Refining a nanobody against thiopurine S-methyltransferase

The target is a thiopurine S-methyltransferase from Bacteroidota, possibly one domain of the full protein. The binding site is a mostly helical surface where acidic side chains border a hydrophobic patch. All structures and outcomes here are computed, and none is confirmed by experiment.

Target sequence: MNTFLSADYWNERYKKEETGWDIGYVSTPLKTYIDQLTGKDIRILIPGGGNSYEAAYLLEKGFSNITVIDIAPVVAERLNTQFRDYGNRIQVICGDFFALTGSYNLILEQTFFCAIDPSLREAYAEKMQQLLNPGGKLVGLLFNRSFDNNPPFGGDEKEYSNLFTPFFQIQIMEPSYNSIPQRAGSELFVILQKDKENV

Starting nanobody: QVQLQESGGGLEQPGGSLRLSCATSGVTGRIYATGWYRQAPGKQRELVATFSRSGRTSYADFVEGRFTISRDNAKNTVYLQMNGLRPEDTAVYYCHAVIYDLAAGTFFQYWGQGTQVTVSS

Structure prediction before any mutation:
């Protein structure tokens, strides 16, 4: 049976440790962004969390209102074990991002957008806007290249601008680097802001 | 149950044309988006073309203007017109549909069984 990109697909990839996207630490642009935040109780969402080095970093820095969602049960189990001593500062949801409800001040994106079928990109942008409070931000890294094998699914700045401008004010979309040479020059750092109320 | 049925594959000469069809049946929600993937022997599945909710089309770089995705809403059928076929287009082509399920409040993805396209060298 064809399970491509399903919960079973991702769960099996994590069981087999086929996690080539996992760089082992929070990316430098996201770390720098997080370091500038002062409100430790803002509501933060991390979709497609995987090993979620971002969640670990946020907890280390004293953030106390973190939600991680991932469709893979093995990921949710690992994160619940890893973060068990943090109590209510973090919630791990095993579930479908597109069915998620709630409201957040900040959403951190790394390697989730590139893992979903491109036909769902408009739904992604719409869901992200729905999940953010007015003035809230989607901050993350998007690939600025194409790939011979999918996933990951790539794109470019023009495609992302066209995709996101109906839903967000694009504050930043610019080339970024991390410490892994194979990713050098292949990522865009983005800050997308939901319009403030009210109209 | 939702079912996707591909047709139109076959053997063709370089430079020839094929038109793939994918009929969707059993839909109780809305078809949100459709597309085509392909998979050659020993390779991973790769995106060929998409037809988005807003009616936008997009194509993988290797298509180079040779393929056109289209849709007949009345028939719940999506097409891939393949012109200028090359031996490297030889693959199984899979229809893909994304359907929003109102009861579940989320999207489900569906795949056809695939149709073989073979372009002789």

Residues are numbered sequentially along each chain, not by an antibody scheme. At the start, the binder's CDR3 loop covers target Phe98, Leu120 and Ala123, while CDR2 meets Glu122 and Glu126. Each step modifies the current lead, the best design so far.

How should a variant with S52G, S54N and F107H rank against the starting design in predicted binding?

Result: About level. In CDR2, Gly52 only grazes target Glu122, as serine does, and Asn54 keeps the hydrogen bond to it. In CDR3, His107 stays against target Phe98 but trades Leu120 and Ala123 for hydrogen bonds to Asp96. The pose shifts, and the starting design remains the lead.

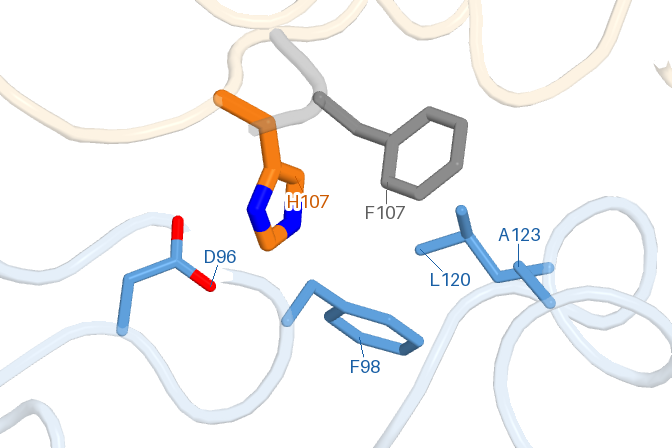
F107H beside target Asp96, Phe98, Leu120 and Ala123, with the old side chain gray, the new one orange and target residues blue. These views use one predicted model apiece and draw its polar contacts as dashes; the text goes by what most predictions agree on, which may be fewer bonds.

With V98L, L102K and T106N in CDR3, would you predict a stronger or weaker binder?

Result: Much weaker. The binder adopts a different pose, where Leu98 loses valine's packing against target Leu120. Asn106 bonds to target Lys127 and the Ala99 backbone in place of Asp96, and position 102 has no steady contact either way. No single change can be blamed.

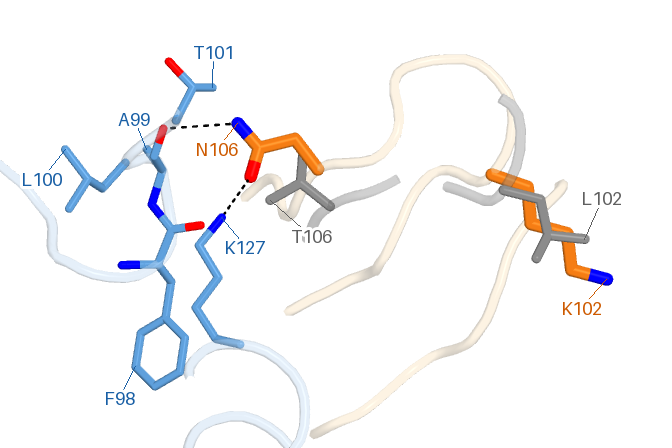
T106N and L102K near target Ala99 and Lys127, with the old binder laid onto the new pose.

If only predicted improvements are worth making, does F107I with Q109Y qualify?

Result: It doesn't; predicted binding falls sharply. The changes replace the binder's well-packed Phe107 and its lightly engaged Gln109. No reliable pose emerges, so contacts cannot explain the loss.

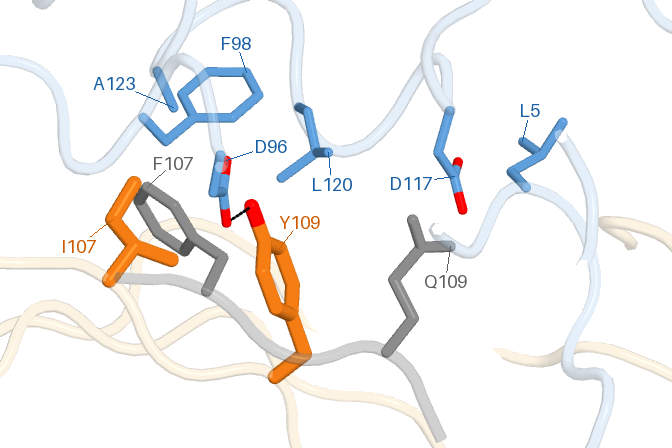
F107I and Q109Y near target Phe98, Asp117, Leu120 and Ala123.

Are S52Y, H96S and V98L expected to make the binder engage more strongly?

Result: Yes, more strongly. Where serine only grazes target Glu122, the larger Tyr52 lies against Ser119 and Glu122 and hydrogen-bonds to the Pro118 backbone. Ser96 gives up histidine's contact with target Asp117, while Leu98 keeps contact with Leu120. The pose shifts, bringing binder Tyr32 to target Glu126. All three changes carry forward.

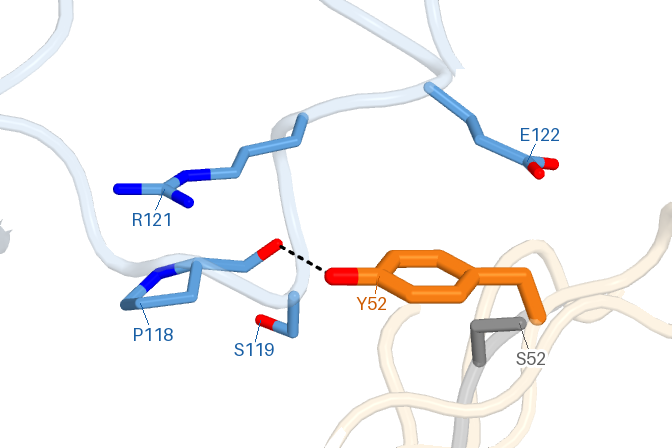
S52Y beside target Pro118, Ser119 and Glu122.

Say we introduce T106E, F107M and Q109L. Is the prediction gain, loss or no real change?

Result: A large loss, with no dependable pose. In the lead, binder Thr106 hydrogen-bonds to target Asp96, so a glutamate there might be repelled. The accompanying changes, at packed Phe107 and loosely held Gln109, leave that uncertain.

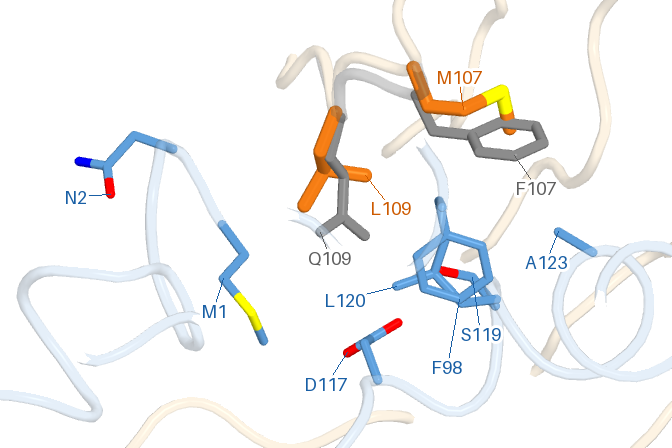
F107M and Q109L laid onto the earlier pose, near target Phe98, Asp117 and Leu120.

Which way does predicted affinity move with A103G, T106D and F107I?

Result: Steeply downward, again without a credible pose. Binder Ala103 has no steady contact to lose, but Asp106 would put another negative charge near target Asp96. Its effect cannot be separated from the glycine's or the isoleucine's.

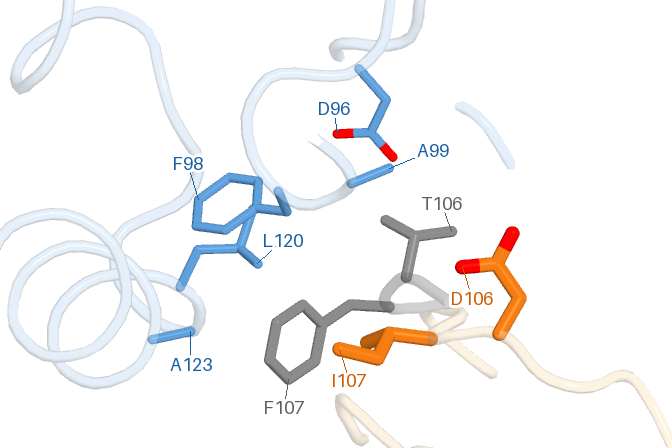
F107I and T106D laid onto the earlier pose, near target Asp96, Phe98 and Leu120.

Where should F107M alone rank against the current lead in predicted binding?

Result: Level, so it is not kept. The flexible, hydrophobic methionine still covers target Phe98 and Ala123, though not Leu120. This suggests that the earlier loss with F107M involves T106E or Q109L.

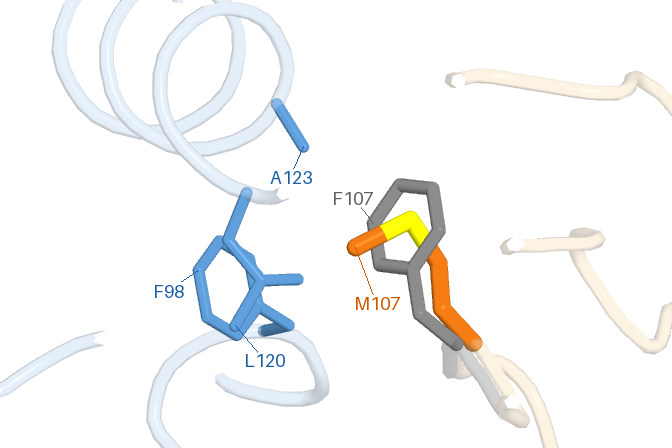
F107M beside target Phe98, Leu120 and Ala123.

Would reverting with Y52S and L98V give a stronger or weaker binder in the model?

Result: Weaker. Ser52 hydrogen-bonds to target Glu122 but loses the ring's packing and the bond to Pro118. Val98 still meets target Leu120. The contacts point to Tyr52 as the more useful residue, although the pair is not separated.

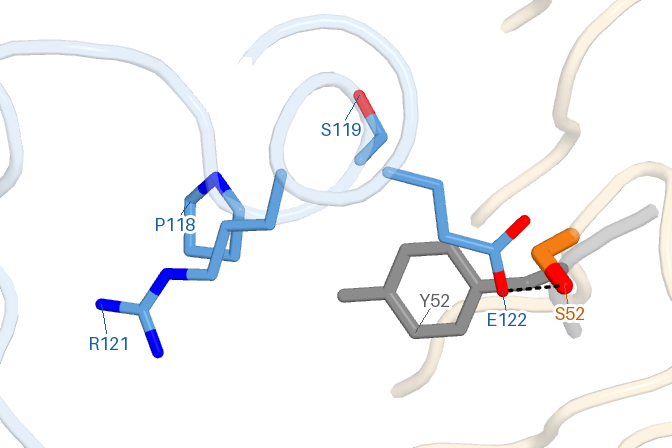
Y52S beside target Pro118, Ser119 and Glu122.

Does Y32R with Q109G qualify as a predicted improvement?

Result: It doesn't; predicted binding drops heavily. In CDR1, Arg32 forms a salt bridge with target Glu126 but loses tyrosine's packing on Ala123 and Glu126. Gly109 gains a backbone hydrogen bond with target Asn2. Lost packing or a floppier CDR3 may outweigh the new bonds.

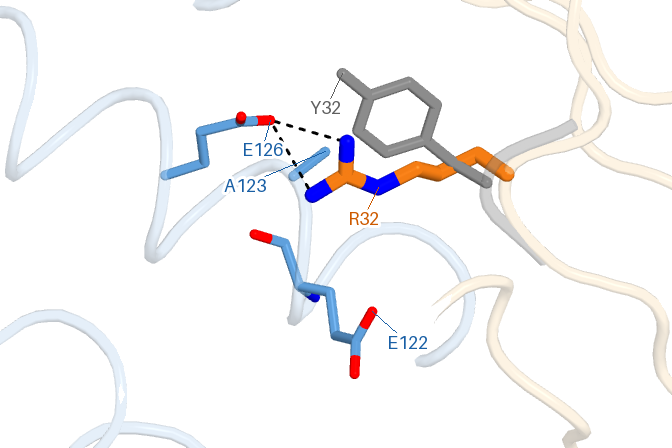
Y32R beside target Glu122, Ala123 and Glu126.

Are R56H and Q109H predicted to strengthen the binder's hold?

Result: No, it holds about as strongly. In CDR2, His56 loses arginine's salt bridge to target Glu122, while His109 gains a hydrogen bond to Ser119 and packing against Leu120. The effects may cancel, or both may be small. Neither change is kept.

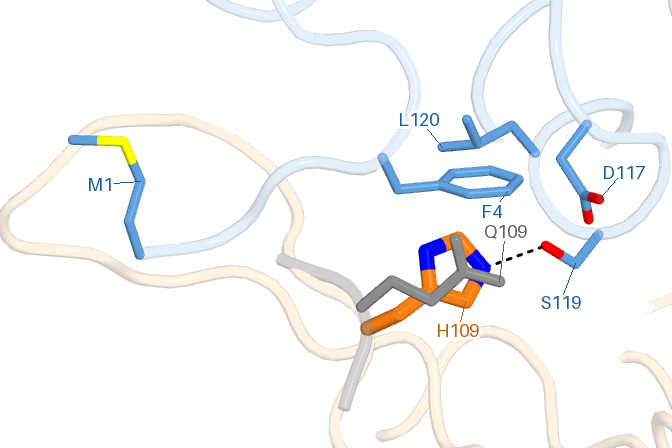
Q109H near target Asp117, Ser119 and Leu120.

Suppose we make F107N. Gain, loss or no real change in modelled binding?

Result: A large loss, with no reliable pose. The small, polar asparagine probably cannot replace phenylalanine against target Phe98, Leu120 and Ala123. Histidine, tolerated earlier alongside other changes, is polar too but retains a ring.

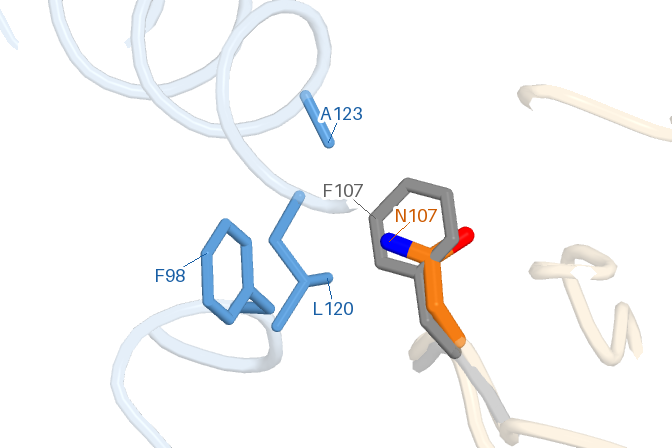
F107N laid onto the earlier pose, beside target Phe98, Leu120 and Ala123.

In which direction do L102S and Q109Y move predicted affinity?

Result: Upward. Unlike the lightly touching glutamine, Tyr109 hydrogen-bonds to target Asp117 and Ser119 and rests against Leu120, suiting this mixed polar and hydrophobic spot. Position 102 still makes no steady contact, though an indirect contribution is possible. Both changes join the lead.

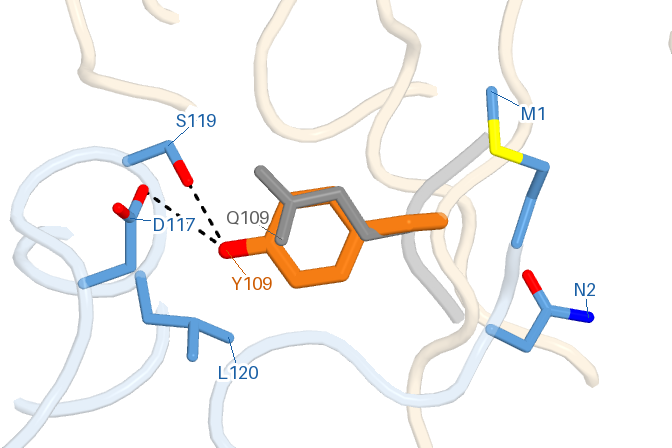
Q109Y beside target Asp117, Ser119 and Leu120.

How should R53E, in CDR2, rank against the current lead in predicted binding?

Result: Far below it, with no trustworthy pose. Binder Arg53 only brushes target Glu122 and Glu126, but reversing its charge beside them plausibly causes repulsion.

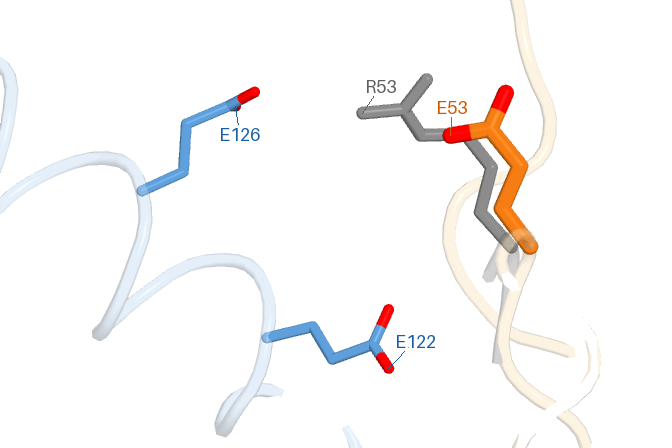
R53E laid onto the earlier pose, near target Glu122 and Glu126.

With F107I alone, would you now predict a stronger or weaker binder?

Result: Stronger, and the change is kept. Phe107 in this lead touches target Phe98 and Ala123, whereas the branched isoleucine fits against Phe98 and Leu120. Binder Arg30 gains a salt bridge to target Glu126, and Tyr109 exchanges Ser119 and Leu120 for Phe4. F107I with Q109Y fares very poorly in the starting design, so their value appears to depend on the surrounding residues.

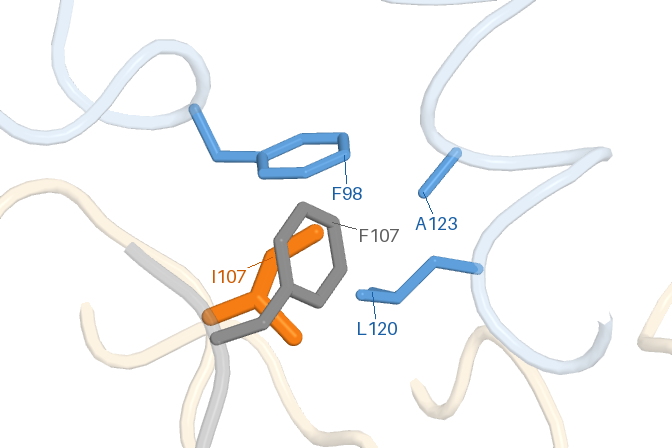
F107I beside target Phe98, Leu120 and Ala123.

If we keep only predicted improvements, does R56N qualify?

Result: It doesn't; predicted binding is flat. Asn56 gives up the salt bridge to target Glu122 and the contact with Leu163, suggesting that neither is essential.

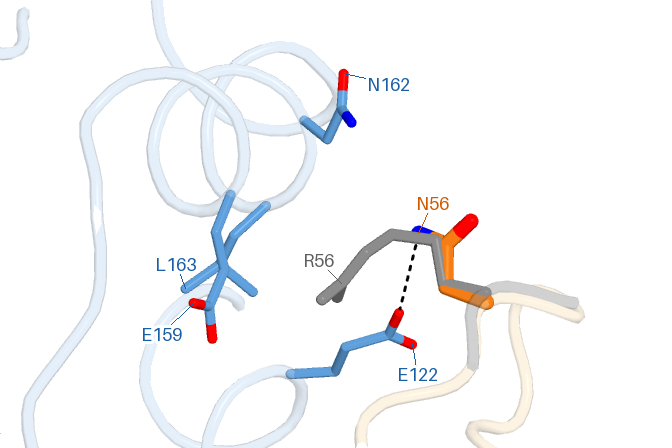
R56N near target Glu122 and Leu163.

Is T50S, in CDR2, expected to make the binder engage more strongly?

Result: No, about as strongly. Serine keeps threonine's packing against target Ser119 and adds a hydrogen bond, with no evident benefit. Thr50 stays.

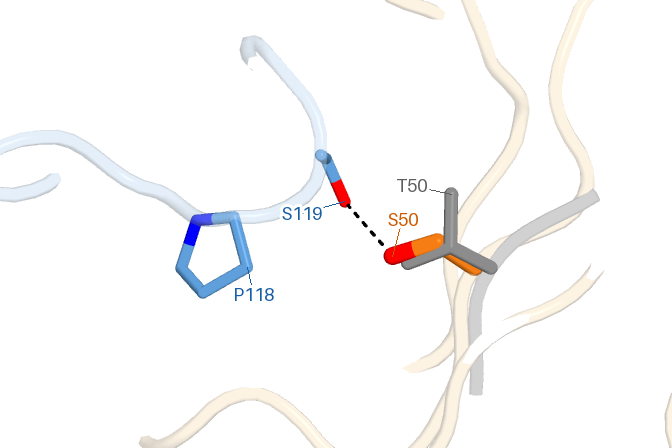
T50S beside target Pro118 and Ser119.

Say we combine R56N and Y109K. Does the model predict gain, loss or no real change?

Result: A large loss, and no convincing pose. Since R56N alone is neutral, suspicion falls on Y109K. Lysine might complement target Asp117, but it removes the ring that lies against Phe4.

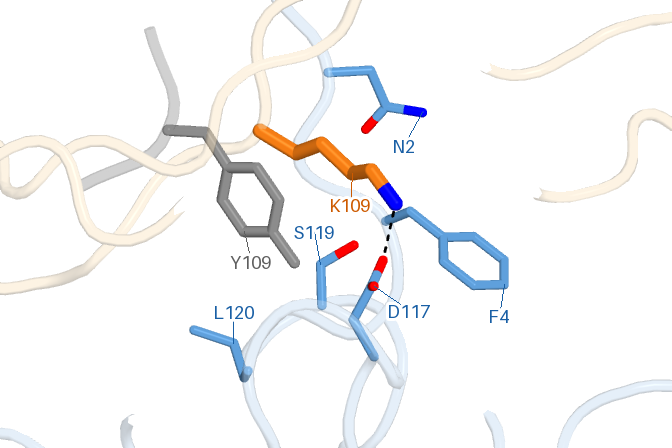
Y109K near target Phe4, Asp117 and Leu120.

The best design overall carries S52Y, H96S, V98L, L102S, F107I and Q109Y. Its modelled interface is confident, and it is predicted to bind far better than the start.

Final nanobody: QVQLQESGGGLEQPGGSLRLSCATSGVTGRIYATGWYRQAPGKQRELVATFYRSGRTSYADFVEGRFTISRDNAKNTVYLQMNGLRPEDTAVYYCSALIYDSAAGTIFYYWGQGTQVTVSS

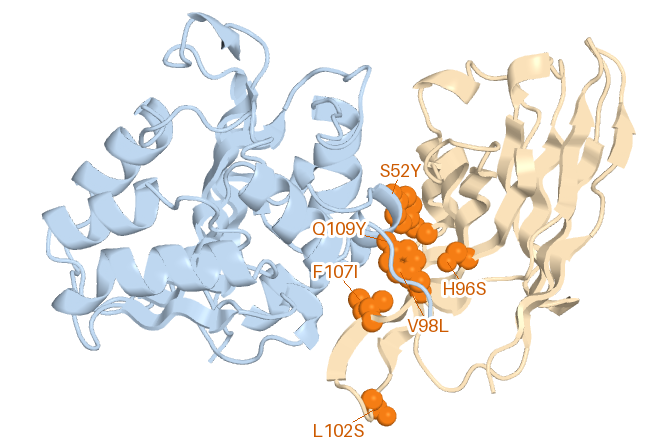
The final complex, with the target pale blue, the binder pale orange and side chains that differ from the start as orange spheres.

Against this target, the predictions favor hydrophobic cover for Phe98 and Leu120, supplied by binder Ile107 and Leu98. They also favor tyrosines that both pack and hydrogen-bond: Tyr52 at target Pro118 and Ser119, Tyr109 and framework Tyr37 at Phe4 and Asp117, and Tyr32 at Ala123 and Glu126. Binder Thr106, bonded to target Asp96, looks worth keeping, although it is never changed alone. Positions 50 and 56 appear more forgiving.

The predictions disfavor glutamate at binder position 53, asparagine at 107 and probably lysine at 109 and acidic residues at 106. Overall, they favor side chains that fit closely against this acidic surface without adding negative charge.